# Tuning a minibinder against MurR, side chain by side chain

The target was the rpiR-type helix-turn-helix domain of MurR, a transcriptional regulator from Escherichia coli.

Target sequence: MLYLTKISNAGSEFTENEQKIADFLQANVSELQSVSSRQMAKQLGISQSSIVKFAQKLGAQGFTELRMALIGEYSAS

Starting minibinder, 73 residues: HFSEEEEAEMRFIINLVRLFFEDVREEREAQGEEGEEIEERDIERVIRLLRRYLGFSESDIRRAIRIVMAEMQ

Co-folded model of the target and the binder:
């Protein structure tokens, strides 16, 4: 299952903070290879736990799995 | 002796391992688990994720892990 597709399909069901995360991930694939989860949380004005919960909502164990999956999906495209 | 492509791939794997370990440490700090070192279960997890989602060989991933852990010394 492609996580980018899950993000796109679930957009109407995201909270305000979840939408911030979704927008960042869709727009900034190149930063996924360099930005830490702490830096991402700071840039978005949200907690690191919110990022972990977002990944889990999509079916990942946590953000590290979501990050690696997204990098792989982008590289394959 | 490696090709240009093999060197770039190894640097990419090293970068992803470094980022993974940073993520793990930050998650543990957020949960109040200060001073935790990278554990064998973390090594197994990063190998599994990079194999599954990026298709790298386990041997290349383990080489990258050794390099990153040496940097942390």
């Amino acid at each position: 299952m492609l996580y980018l597709t899950k993000i796109s399909n679930a957009g109407s069901e995201f909270t305000e903070n979840e939408q911030k995360i979704a927008d960042f991930l869709q727009a900034n694939v190149s930063e996924l290879q360099s930005v830490s989860s702490r830096q991402m949380a700071k840039q978005l004005g949200i907690s690191q736990s919110s990022i972990v919960k977002f990944a889990q909502k999509l079916g990942a164990q946590g953000f590290t799995e979501l990050r690696m999956a997204l990098i792989g999906e982008y590289s394959a495209s | 002796h490696f090709s240009e492509e093999e060197e770039a791939e190894m640097r990419f794997i090293i970068n992803l391992v470094r980022l993974f370990f940073e993520d793990v440490r930050e998650e543990r700090e957020a949960q109040g688990e200060e001073g935790e070192e990278i554990e064998e279960r973390d090594i197994e997890r990063v190998i599994r994720l990079l194999r599954r989602y990026l298709g790298f060989s386990e041997s290349d991933i383990r080489r990258a892990i050794r390099i990153v852990m040496a940097e942390m010394q």

The binder lay against the site with two helices. Helix 1 followed the target's largely polar stretch from Gln33 to Arg38 and also reached Thr64, Arg67 and Met68. Helix 2 covered a more hydrophobic helical surface, from target Glu65 to Gly72.

Every structure here, like every gain, loss or tie, was computed rather than measured. Each mutant was made from, and compared with, the best design so far, called the template.

## 1. L19G/D23E

L19G/D23E, both in helix 1, ranked worse than the starting design, which stayed the template. Binder Leu19 had rested against target Gln33, Ser34 and Arg67, whereas glycine offered only a backbone hydrogen bond to Arg67. Binder Glu23 added contact with target Ser37 and Thr64 but lacked the aspartate's salt bridge to Arg67. Either substitution could have been responsible.

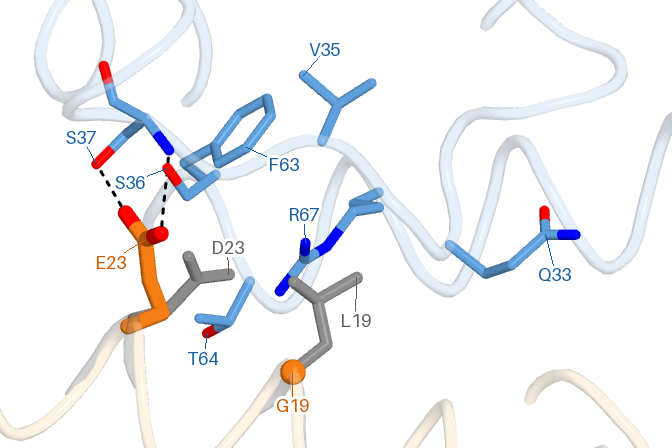
L19G/D23E, with old side chains in gray, new in orange, and target residues including Gln33, Ser37 and Arg67 in blue. Dashes in these pictures mark polar contacts in a single prediction; the text follows the consensus of the predictions, so the two can differ.

## 2. F20H/R45Y

With F20H/R45Y, the modelled interface improved, and this mutant became the template. Binder His20 kept the phenylalanine's contact with target Thr64 and added a hydrogen bond to it. On helix 2, Tyr45 lay against target Gln61, which arginine had only grazed. Rings with polar groups plausibly suited these polar partners, though neither substitution was tested alone.

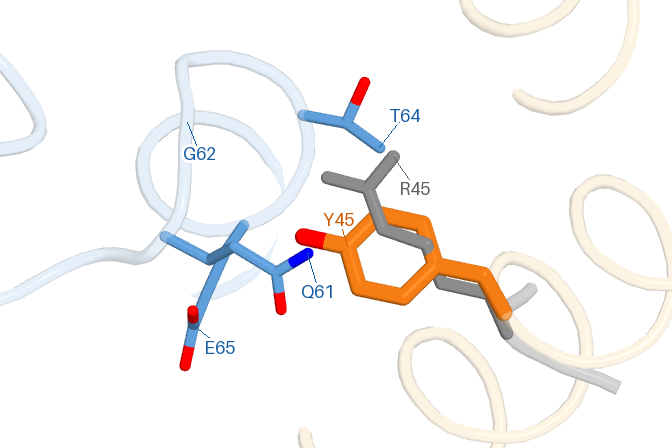
R45Y beside target Gln61, Thr64 and Glu65.

## 3. F12D

F12D ranked about level with the template and was not kept. Binder Phe12 had leaned on target Gln33 and Ile71, while aspartate hardly reached Gln33. This ring on helix 1 therefore seemed dispensable, although shifts elsewhere may have offset its loss.

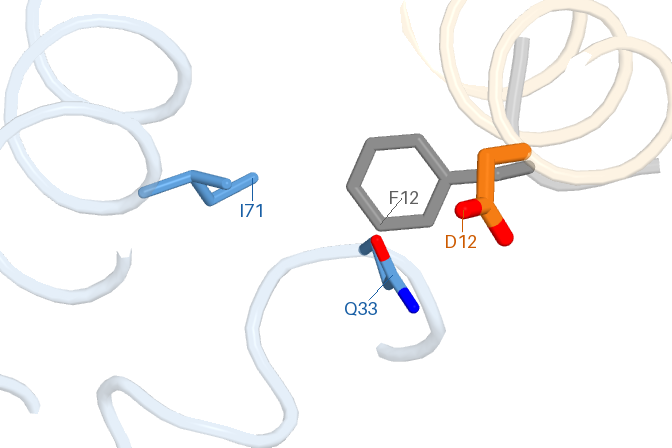
F12D with target Gln33 and Ile71.

## 4. L16Q/L54S

L16Q/L54S underperformed badly in silico and was dropped. Both binder leucines, one on each helix, had touched target Ile71, and neither replacement did. Binder Gln16 hydrogen-bonded to target Arg67 and the Gln33 backbone, but binder Asp23 lost its salt bridge to that arginine. The new polar bonds apparently could not repay these losses.

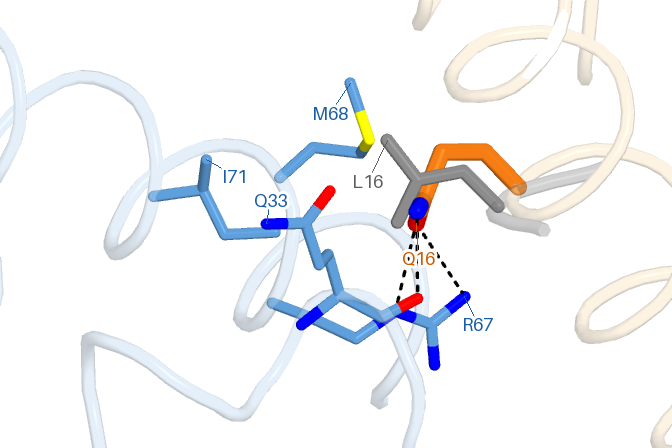
L16Q among target Gln33, Arg67, Met68 and Ile71.

## 5. D23E/E26F

The modelled interaction got slightly stronger with D23E/E26F, making it the new template. The binder's longer Glu23 retained the bonds to target Ser37 and Arg67 while also reaching Phe63 and the Ser37 backbone. A turn along helix 1, Phe26 traded a salt bridge with target Arg38 and a hydrogen bond to Gln48 for packing against Gln48 and Ser49. The small gain belonged to the pair.

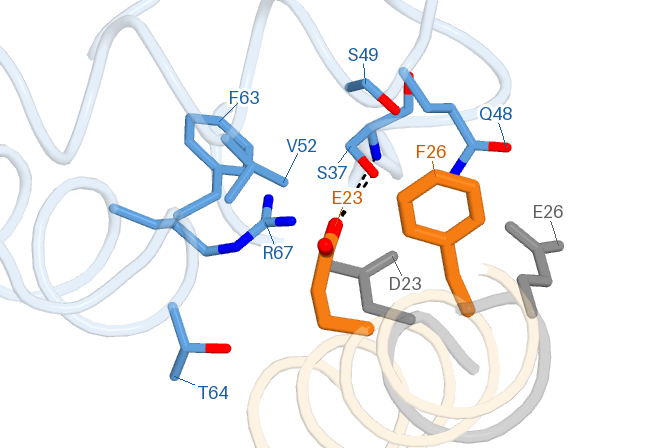
D23E/E26F with target Ser37, Gln48, Ser49, Phe63 and Arg67.

## 6. L19E/E27Y

L19E/E27Y ranked far worse, leaving the template unchanged. Binder Glu19 still met target Ser36 and Arg67 but gave up the leucine's contacts with Gln33 and Val35. Binder Tyr27 settled against target Val52. Partly burying a charge at position 19 may have cost more than the tyrosine could return.

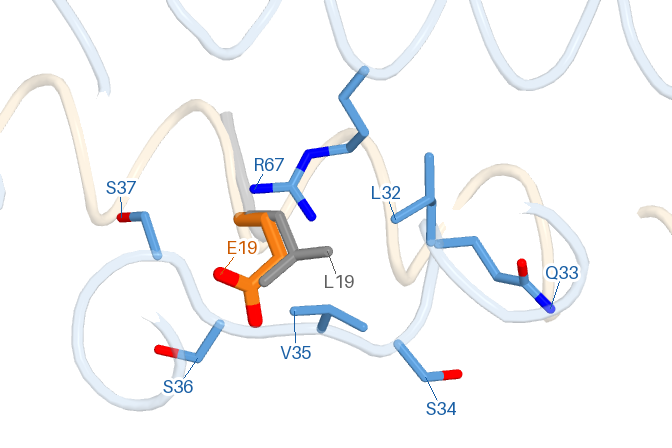
L19E beside target Gln33, Val35, Ser36 and Arg67.

## 7. L19A/Y45H

The modelled interface deteriorated sharply with L19A/Y45H, which was discarded. Binder Ala19 only skimmed target Gln33 and Arg67, and binder His45 lost the tyrosine's hydrogen bond and close fit to target Gln61. Both replacements were probably too short, but their effects could not be separated.

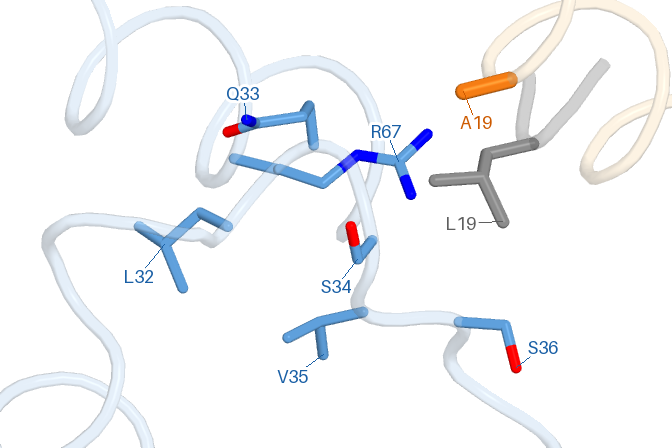
L19A with the target's Leu32 to Ser36 loop and Arg67.

## 8. L19G/R52K

L19G/R52K was expected to be a much weaker binder and was set aside. Arginine and lysine at binder position 52 were equally marginal neighbours of target Glu65. Binder Gly19, however, lost the leucine's hold on target Gln33, Val35, Ser36 and Arg67, making it the likelier cause.

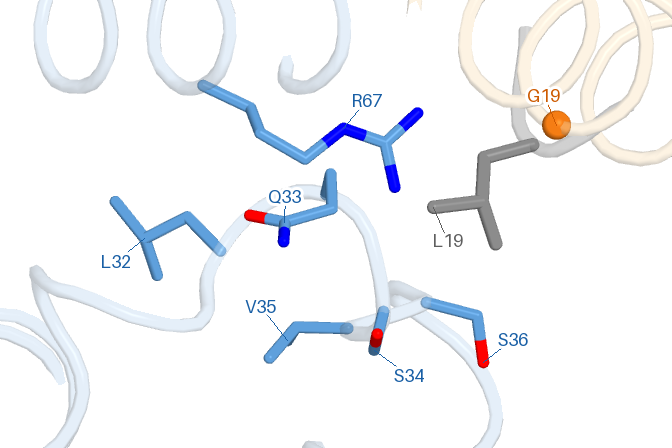
L19G facing target Gln33, Val35, Ser36 and Arg67.

## 9. N15L/F26S

N15L/F26S underperformed in silico, so the template stood. Binder position 15 had little contact with the target before or after. Binder Ser26 hydrogen-bonded to target Arg38 and Gln48, replacing the ring's contact with Gln48 and Ser49. Covering that surface may have been worth more than the new bonds.

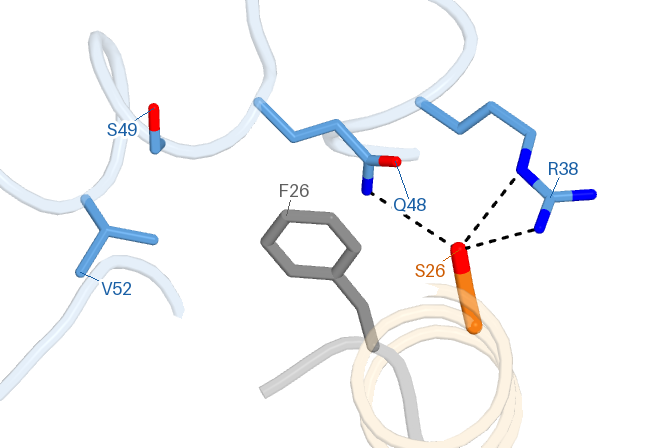
F26S near target Arg38, Gln48 and Ser49.

## 10. L19I

L19I alone made the modelled interaction weaker and was not retained. Binder Ile19 touched target Gln33 and Ser34 but missed Val35, Ser36 and Arg67. Isoleucine matches leucine in size and is similarly hydrophobic, but branches nearer the backbone, so shape appeared to matter here.

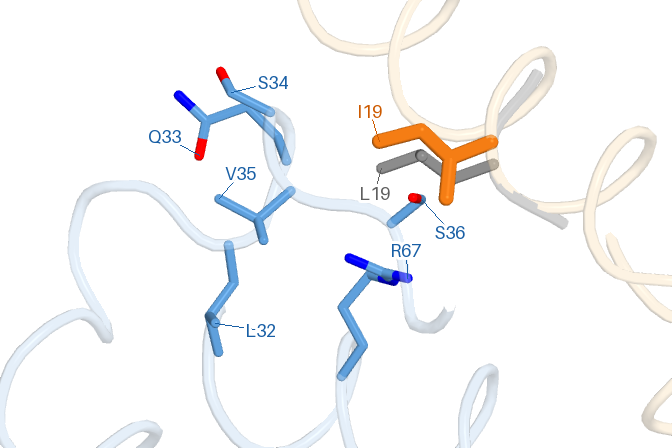
L19I against the target's Leu32 to Ser36 loop and Arg67.

## 11. L49H/Y53G

The helix 2 mutant L49H/Y53G ranked far worse and was dropped. Binder Leu49 and Tyr53 had together covered target Thr64, Glu65, Met68 and Ala69, with the tyrosine also hydrogen-bonding to Glu65. Their replacements made only glancing contact. Uncovering this patch probably drove the decline, and glycine may also have loosened the helix.

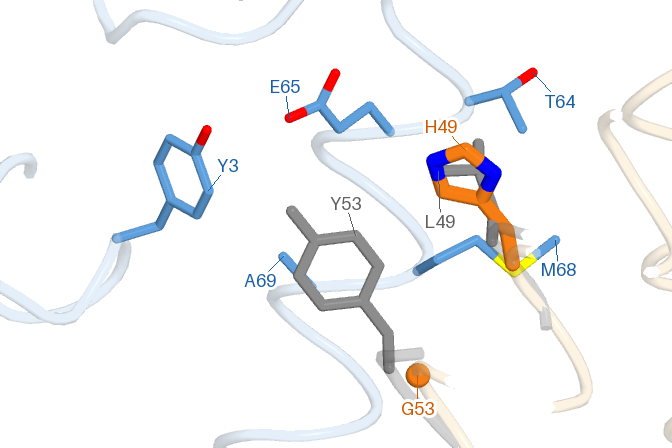
L49H/Y53G opposite target Thr64, Glu65, Met68 and Ala69.

## 12. H20S/L49W

H20S/L49W was expected to be a weaker binder and went no further. Binder Ser20 lost the histidine's hydrogen bond and snug contact with target Thr64. Binder Trp49 kept target Glu65 and Met68 but exchanged Thr64 for Gln61. Both substitutions thus withdrew from the same threonine, a possible reason for the loss.

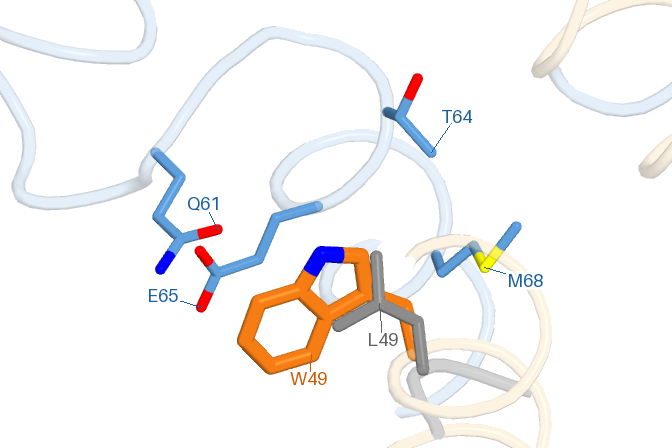
L49W with target Gln61, Thr64, Glu65 and Met68.

## 13. H20Q/E23Q

With H20Q/E23Q, the modelled interface deteriorated, and the template held. Binder Gln20 reproduced the histidine's contacts with target Thr64. Binder Gln23 still hydrogen-bonded to target Ser37 but lost the bond to that serine's backbone, the Phe63 contact and the Arg67 salt bridge. The contacts pointed to the missing charge, without clearing position 20.

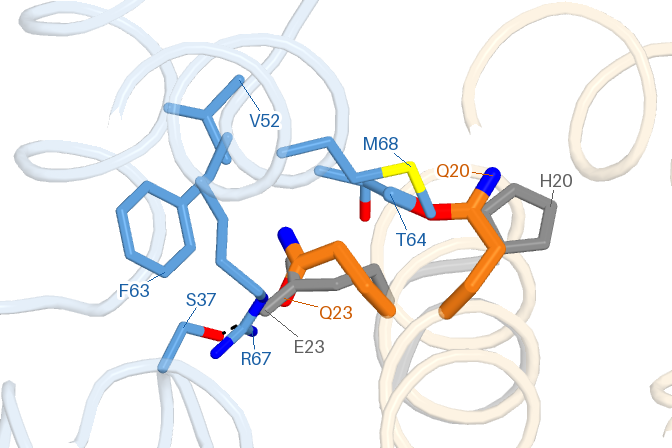
H20Q/E23Q among target Ser37, Phe63, Thr64 and Arg67.

## 14. H20Q

On its own, H20Q ranked far worse and was rejected. This time binder Gln20 touched target Thr64 and Met68 without the hydrogen bond, and binder Tyr45 lost its bond to target Gln61. Histidine's rigid ring may have positioned its polar group better than flexible glutamine could. The previous loss therefore could not be pinned on E23Q alone.

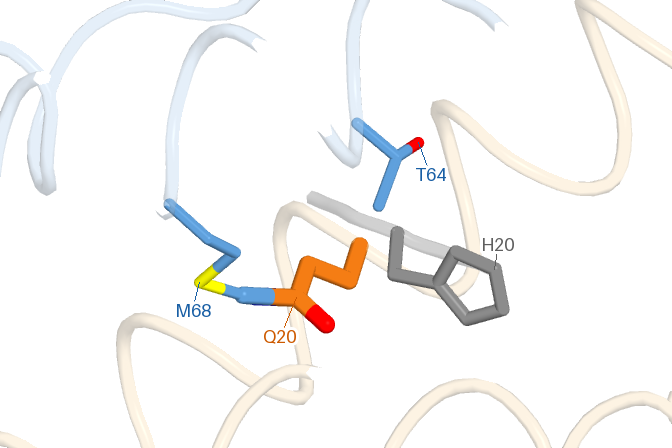
H20Q beside target Thr64 and Met68.

## 15. V46G

V46G outperformed the template in silico and replaced it. Binder Val46, in helix 2, had only brushed target Met68, and glycine made no lasting contact. Binder Leu19 also lost touch with target Val35. The contacts did not explain the gain.

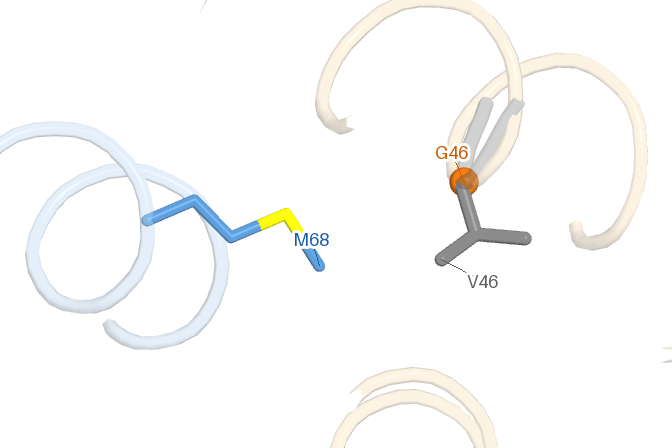
V46G near target Met68.

## The resulting design

The best design carried F20H/D23E/E26F/R45Y/V46G. It ranked far better than the start, and its interface was predicted with confidence.

Final sequence: HFSEEEEAEMRFIINLVRLHFEEVRFEREAQGEEGEEIEERDIEYGIRLLRRYLGFSESDIRRAIRIVMAEMQ

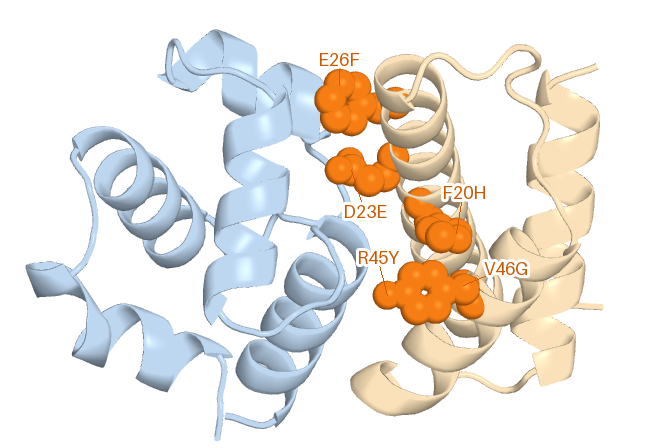
The final complex, with the target in pale blue, the binder in pale orange and side chains that differ from the start as orange spheres.

## What MurR wants from a binder

On binder helix 1, the predictions favored leucine at position 19, fitted against target Gln33, Ser36 and Arg67, and histidine at 20, hydrogen-bonded to target Thr64. Every mutant that replaced either ranked worse, even with a single conservative substitution. More tentatively, the predictions favored glutamate at 23 for target Ser37 and Phe63, and phenylalanine at 26 over target Gln48 and Ser49. Binder position 12 tolerated aspartate.

On helix 2, they favored tyrosines at 45 and 53, combining broad contact with hydrogen bonds to target Gln61 and Glu65 respectively. Binder Leu49, Leu50 and Leu54 supplied hydrophobic cover for target Met68 and Ile71, although Leu50 was never varied and the other evidence came from paired substitutions. Glycine was preferred to valine at binder position 46 for no evident reason.

The predictions argued against shrinking, charging or reshaping binder Leu19, replacing His20, stripping away Tyr53, or making Leu16, Leu49 and Leu54 polar. Extra hydrogen bonds did not rescue the mutants that surrendered this close packing.